# A nanobody against a UBP-type domain: design review

The nanobody covers a mixed surface on a UBP-type domain-containing protein from Actinomycetes. Strands supply hydrophobic and aromatic side chains, and beside them lie a short helical stretch and loops rich in histidines and acidic residues.

Target sequence: MEILPTGLPDTGPDEPVVTFAMLTCRACGEHGPWVRTDEHEDVHAWDVEHQAATGHSHFYLWTLGRNTARIFRV

Starting nanobody (VHH): QVQLVETGGGLVQPGGSLKLSCAASGSSLSWYDVGWYRQAPGKQRELVATMSFTGRTESEDSVKGRFTISRDNAKNTVYLQMNSLKPEDTAVYYCNAEDVLNPGEEYWGQGTQVTVSS

The two are predicted to dock like this:
Amino acid sequence: MEILPTGLPDTGPDEPVVTFAMLTCRACGEHGPWVRTDEHEDVHAWDVEHQAATGHSHFYLWTLGRNTARIFRV
Amino acid sequence: QVQLVETGGGLVQPGGSLKLSCAASGSSLSWYDVGWYRQAPGKQRELVATMSFTGRTESEDSVKGRFTISRDNAKNTVYLQMNSLKPEDTAVYYCNAEDVLNPGEEYWGQGTQVTVSS
């Protein structure tokens, strides 16, 4: 299991802060991919497929940025 | 950062149907919990239906089975399908979006009037 997203930017003072997000299923512990929160691509491909396959609908949202990590029930 | 505009309200007879739309601009609603609220004259604004950013829905008991919230992320739009309308559903309906990544950052539309009258 990948613990951290690939491609995290260097934390130099001039680099923009980018936050990554990942969903984990509260019922079975499966996870989706890390996605960038500043991109406009469909971030819901994994959770839609997971809900359709399993019926599970409750997740944790993990966010990771420079010097921060947070978790939300979603 | 997000602007919301409701449309679709109007006058309808009891038992009729309406579909409300809430078009968002400025940001994608993909990272937002969304919802519909309503306010009748002289009353507090009340929750009608919500949809989490992962698609889970909830509705107030008085509208369950009659109202359905949905969204189309490609059109950046939230909907409220309202069936079997009753006079007590008369209110201004407001769209709401709350940023999941920044809880407490929420946005409201200007509202659309729904009037159910014989």

Residues are numbered sequentially along each chain, not by an antibody scheme. Every structure and outcome here comes from computational prediction of the interface, not from measurement.

At the start, the binder's CDR1 places S30 and W31 near the target's loop from V35 to H44. CDR2 sets F53 and T54 against target L23 and its neighbours, with R56 reaching toward target S57. In CDR3, L101 meets target T37 and P103 meets target F72. All mutations are in the binder, and each design is built on and compared with the best so far, the incumbent.

## Design 1: S30A, V100F, L101G

S30A, V100F and L101G together are computed to be highly unfavorable. The model cannot place this binder with confidence, so only the old contacts are known: S30 makes a backbone hydrogen bond to target H44, V100 grazes target L61 and F72, and L101 rests on target T37. Lost leucine packing or crowding by phenylalanine could each be responsible.

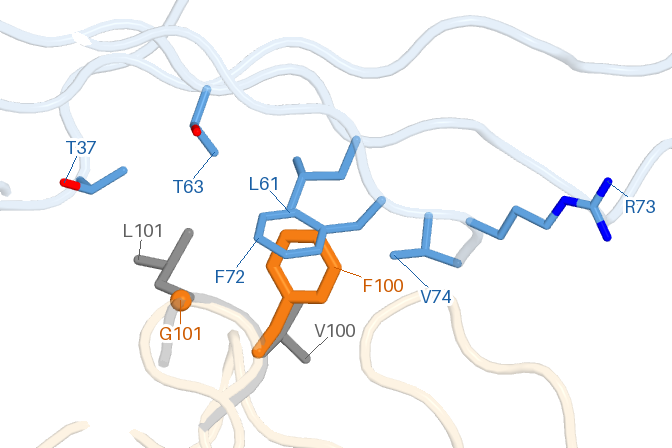
V100F and L101G overlaid on the incumbent's pose near target T37, L61 and F72, with old side chains gray, new ones orange and target residues blue. Only one of the repeated predictions is pictured each time, with dashes for its possible hydrogen bonds; the text follows the consensus of the predictions, so the two can differ.

## Design 2: T54I

T54I, in CDR2, is expected to help and becomes the incumbent. Isoleucine keeps threonine's backbone hydrogen bond to target Q51 and its packing against F59, though contact with target L23 drops away. Binder R56 gains a hydrogen bond to target H58. Replacing a hydroxyl with hydrocarbon plausibly suits the aromatic face of F59.

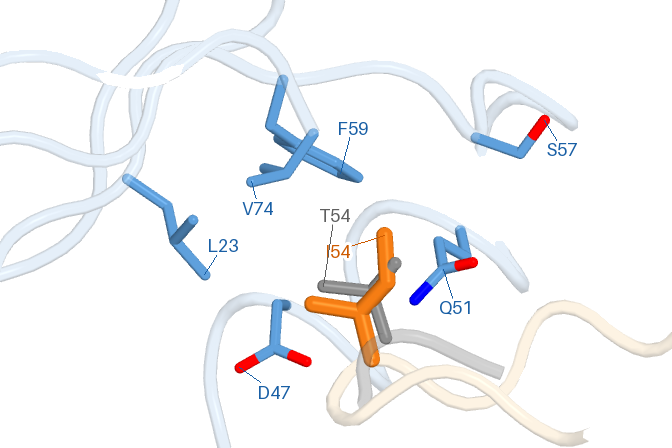
T54I beside target L23, Q51 and F59.

## Design 3: S30L, R56T

With S30L and R56T, the binder ranks worse. Leucine adds packing against target H40 and V43, but threonine trades arginine's hydrogen bonds to target S57, H58 and V74 for one to Q51. Binder F53 also leaves target V74, and P103 leaves target F72. These losses may outweigh the gains, although the two mutations cannot be separated.

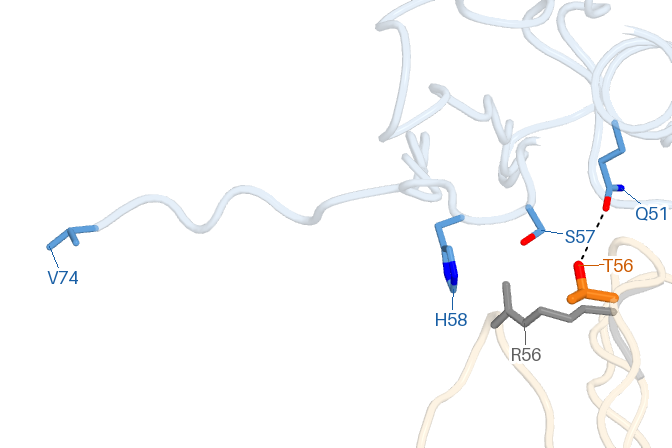
R56T with target Q51, S57, H58 and V74.

## Design 4: F53L, L101F

The pair F53L and L101F makes binding far less likely, by the model, and yields no reliable pose. In the incumbent, the F53 ring lies against target L23, H44 and V74, which leucine may cover less well. Phenylalanine could also be too bulky where L101 meets target T37.

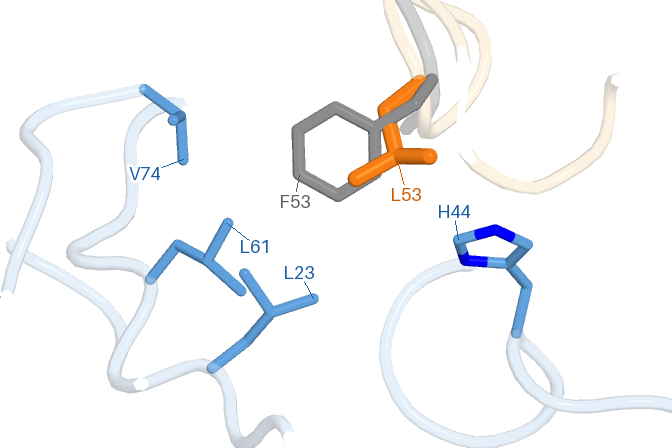
F53L overlaid on the incumbent's pose among target L23, H44, L61 and V74.

## Design 5: S30N, I54L

Combining S30N with I54L is computed to be favorable, and both are carried forward. N30 retains the backbone bond to target H44, adds a hydrogen bond to the backbone of H40 and packs against V43. Its longer amide side chain seems suited to reaching the loop's main chain. L54 extends its packing from target F59 to L23 and D47, while binder R56 loses its bond to target H58. Either mutation could supply the gain.

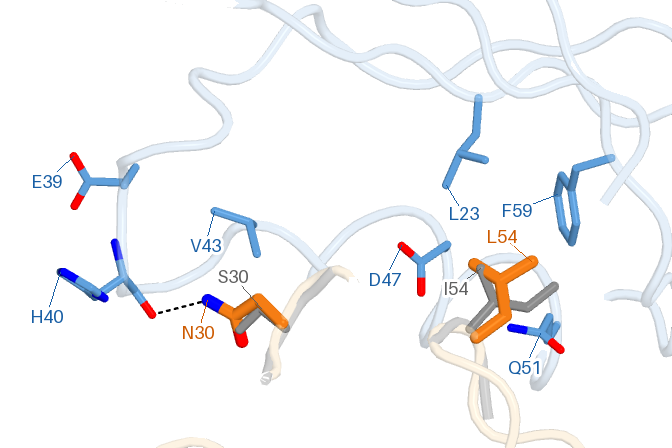
I54L and S30N near target L23, H40, V43, D47 and F59.

## Design 6: S28Y, W31L

S28Y with W31L is expected to hurt badly, and no dependable complex emerges. Binder S28 only brushes target H40, whereas W31 spreads across target A21, V35, T37 and V43. Leucine probably fills that largely nonpolar patch poorly, though the added tyrosine may contribute.

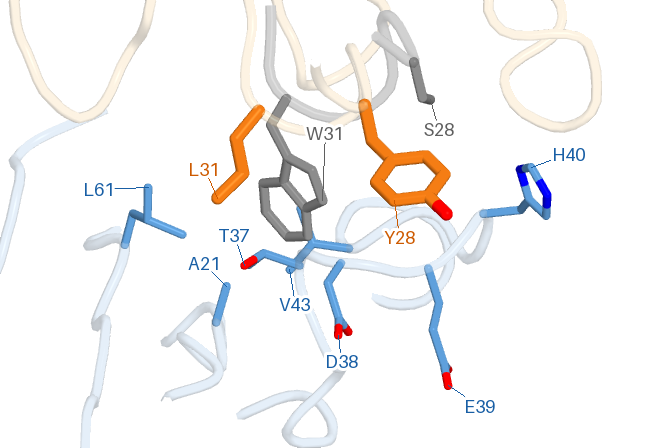
W31L and S28Y with target A21, T37, H40 and V43.

## Design 7: F53W, L54V

The design carrying F53W and L54V ranks far worse, with its placement left uncertain. The incumbent's F53 and L54 both lean on target L23. Enlarging one while shortening the other may spoil their shared fit, even though both stay hydrophobic.

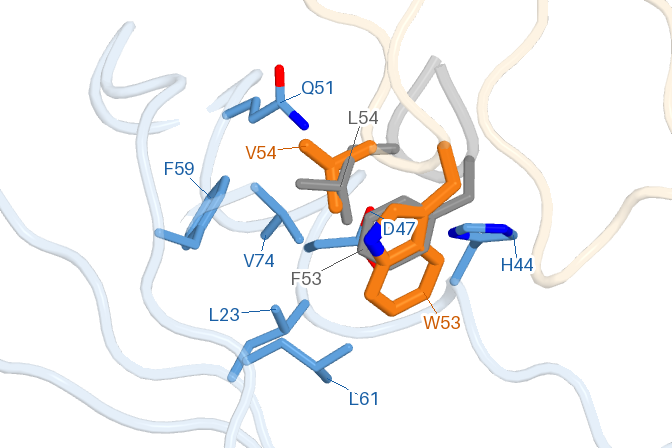
L54V and F53W around target L23, H44, D47 and F59.

## Design 8: N30D, R56S

N30D and R56S leave the binder less likely to bind, by the model. Aspartate keeps the contacts with target V43 and H44 but loses the bond to the H40 backbone. It lacks asparagine's side-chain donor and brings negative charge to an acidic loop. Serine gives up arginine's hold on target S57 without a steady replacement. Binder S28 and W31 gain hydrogen bonds, but L101 loses its backbone bond to target R70.

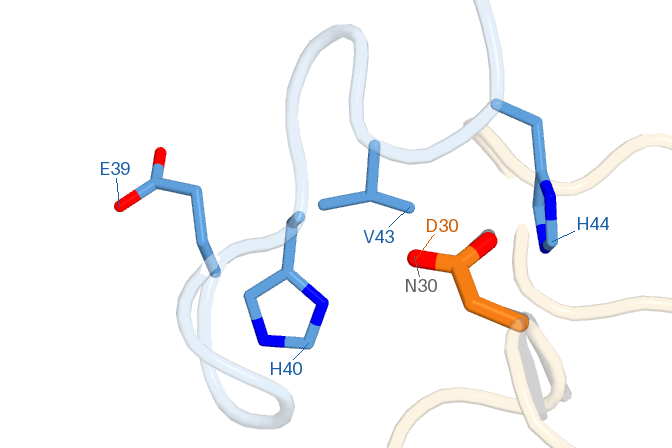
N30D beside target E39, H40, V43 and H44.

## Design 9: L101Y

On its own, L101Y is computed to be strongly unfavorable. The incumbent's leucine sits against target T37 while its backbone bonds to target R70. With tyrosine the model finds no convincing pose, suggesting that this CDR3 site has little room for a large ring.

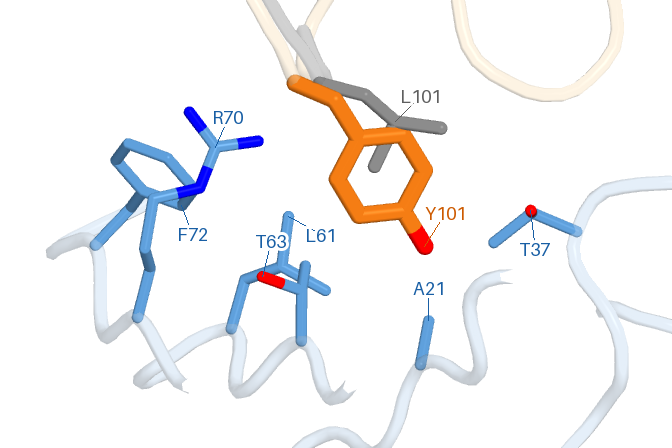
L101Y overlaid on the incumbent's pose near target T37, L61, R70 and F72.

## Design 10: W31I

The single mutation W31I ranks far worse, and the binding mode becomes uncertain. Tryptophan offers a broad, flat surface to target A21, V35, T37 and V43. Since isoleucine is also hydrophobic, the patch appears to need reach or shape that a branched aliphatic side chain lacks, consistent with design 6.

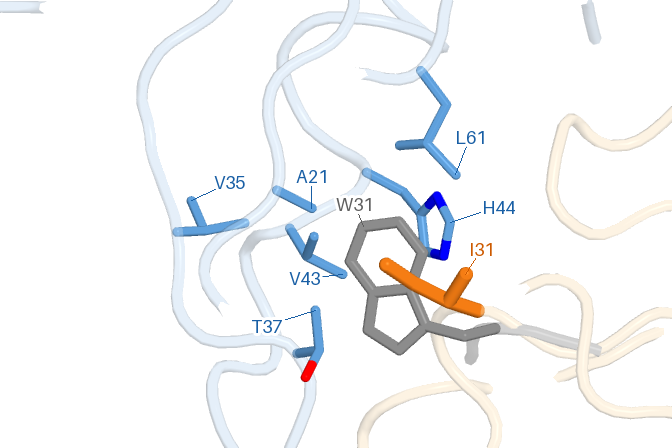
W31I facing target A21, V35, T37 and V43.

## Design 11: L54F, R56Q, L101K

Together, L54F, R56Q and L101K are expected to hurt severely. No trustworthy pose shows what replaces the packing of L54 on target L23, D47 and F59, the bond from R56 to target S57, or the contact of L101 with target T37. Lysine near target R70 could be repelled, but that is only one candidate cause.

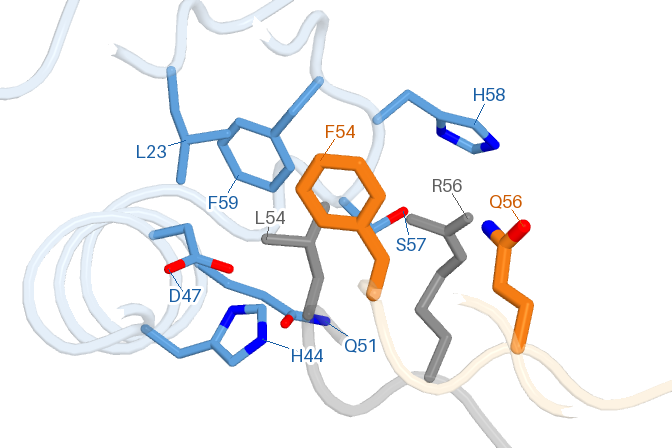
L54F and R56Q near target L23, Q51, S57 and F59.

## Design 12: L54T, N102I, P103D

The model ranks L54T, N102I and P103D worse as a set. Threonine keeps target Q51 and F59 but lets go of L23 and D47. In CDR3, N102 had only skimmed target R70 and P103 had rested on target F72, and neither replacement holds a steady contact. Binder L101 also loses its bond to R70. Reduced packing in both loops may explain the result, despite added contacts from binder W31 and F53.

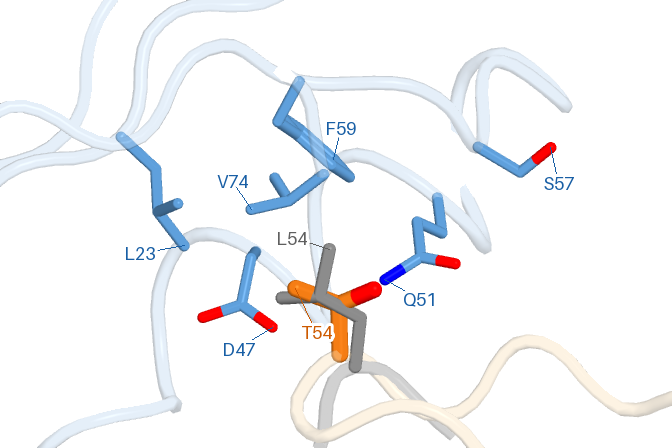
L54T with target L23, D47, Q51 and F59.

## Design 13: N30Y, R56M

Introducing N30Y and R56M makes the binder much less likely to bind, by the model, which settles on no clear pose. The mutations remove the side chains that hydrogen-bond to the target backbone at H40 and S57. Tyrosine may be too large for the first role, and methionine has no donor for the second.

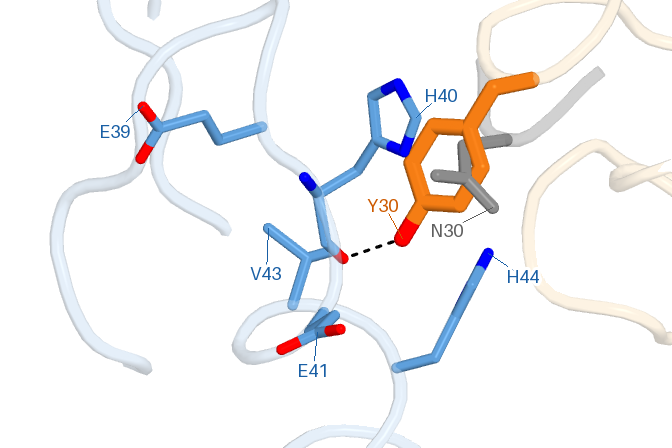
N30Y beside target E39, H40, E41 and V43.

## Design 14: S28W, F53S, L101G

S28W, F53S and L101G are computed to be very unfavorable, with no credible placement. Serine removes the ring that covers target L23, H44 and V74, and glycine removes the side chain on target T37. That loss of nonpolar surface is a likely cause, while the effect of tryptophan near target H40 is unknown.

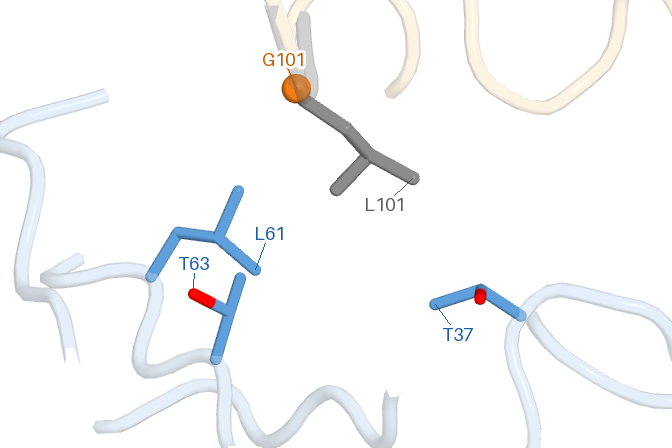
L101G overlaid on the incumbent's pose near target T37, L61 and T63.

## Design 15: N30S, L54T, P103D

A binder with N30S, L54T and P103D ranks far worse. Position 30 retains only its backbone bond to target H44, position 54 loses target L23 and D47, and D103 hardly reaches target F72. Design 12 shares two of these mutations and falls less far, which hints at the value of N30, although the two designs also differ at position 102.

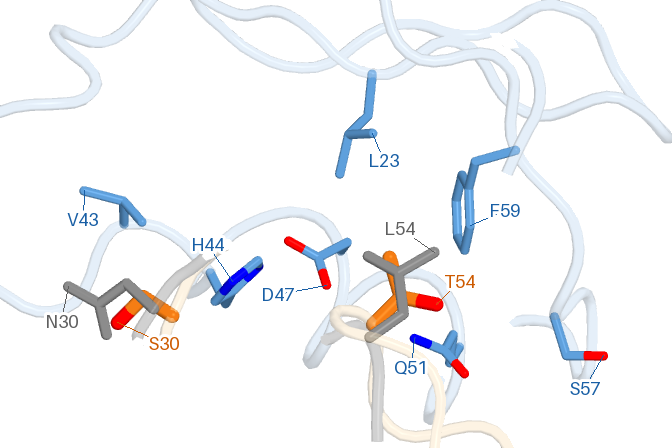
L54T and N30S near target L23, V43, H44 and F59.

## Design 16: R56F

R56F alone is expected to hurt. The ring packs against target Q51 and S57 but cannot reproduce arginine's hydrogen bond to the S57 backbone. Other contacts shift too: binder W31 and F53 gain target L61, while F53 loses target V74 and L54 loses target D47. This edge of the site seems to prefer a long hydrogen-bond donor to nonpolar bulk.

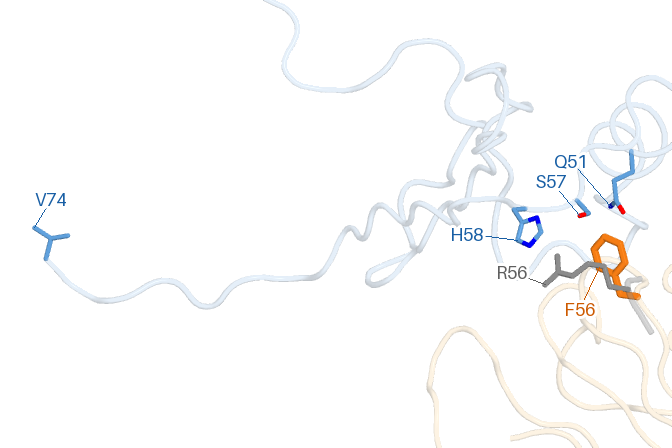
R56F with target Q51, S57, H58 and V74.

## Design 17: W31F, L54I, D99N

With W31F, L54I and D99N, the binder ranks better and becomes the incumbent. Phenylalanine covers the same target residues as tryptophan, A21, V35, T37 and V43, so a smaller aromatic ring appears sufficient. I54 keeps target L23, Q51 and F59 but drops D47. Position 99 makes no steady contact before or after.

Binder N30 exchanges its bond to the target H40 backbone for bonds to the backbones of E41 and V43, and F53 gains a backbone bond to target H44. Closer seating on the loop may explain the improvement, as might removing a negative charge near an acidic target. No single mutation can be credited.

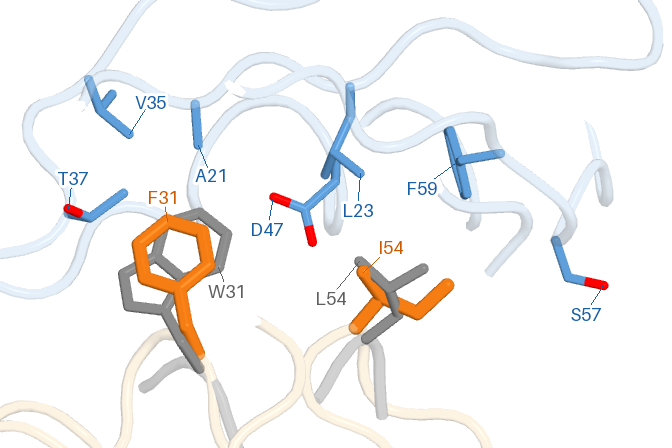
W31F and L54I with target A21, L23, V35, T37 and F59.

## Design 18: N30S, F31W, I54T

N30S, F31W and I54T are computed to be strongly unfavorable. Positions 31 and 54 keep their target partners, but serine loses asparagine's bonds to the target backbone at E39, E41 and V43. Binder framework residue N73 loses target D42, and binder R56 sits near the like charge of target R26. This is the starting sequence plus D99N, so that mutation alone appears unable to account for the incumbent's advantage.

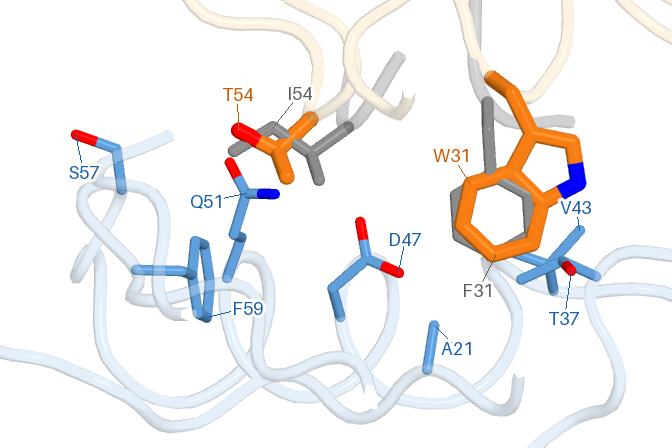
F31W and I54T near target A21, T37, V43, Q51 and F59.

## The final design

Design 17 is the best overall, carrying S30N, W31F, T54I and D99N. It ranks far better than the start, and its predicted interface is moderately confident.

Final sequence: QVQLVETGGGLVQPGGSLKLSCAASGSSLNFYDVGWYRQAPGKQRELVATMSFIGRTESEDSVKGRFTISRDNAKNTVYLQMNSLKPEDTAVYYCNAENVLNPGEEYWGQGTQVTVSS

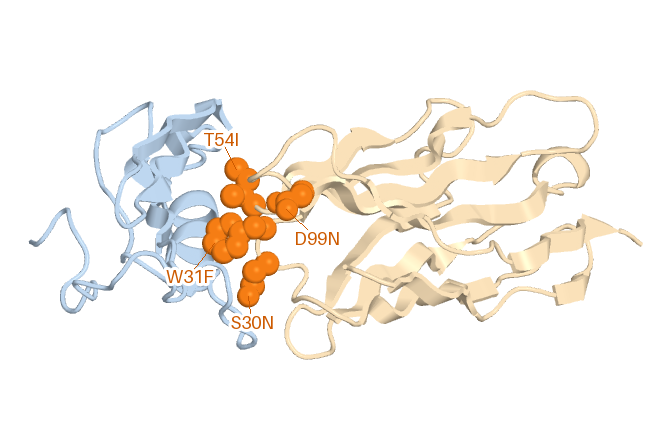
The whole final complex, with the target pale blue, the binder pale orange and side chains that differ from the start as orange spheres.

## What this target wants

The predictions favor a hydrophobic core built on binder positions 31, 53 and 54. Position 31 suits an aromatic ring over target A21, V35, T37 and V43. Phenylalanine at 53 covers target L23, H44, L61 and V74, and isoleucine or leucine at 54 lies against target L23 and F59. The backbones of 53 and 54 also bond to target H44 and Q51, respectively.

Around that core, the model favors polar side chains that reach the target's main chain: asparagine at 30 for the loop from E39 to V43, and arginine at 56 for S57. Framework N73 adds a bond to target D42, and leucine at 101 sits on target T37 with its backbone bonded to R70.

The clearest things to avoid, each tested alone, are isoleucine at 31, phenylalanine at 56, tyrosine at 101 and threonine at 54. Designs that replace F53 or P103, or put a large ring at 28, also rank worse, but always carry other mutations, so those warnings are less certain.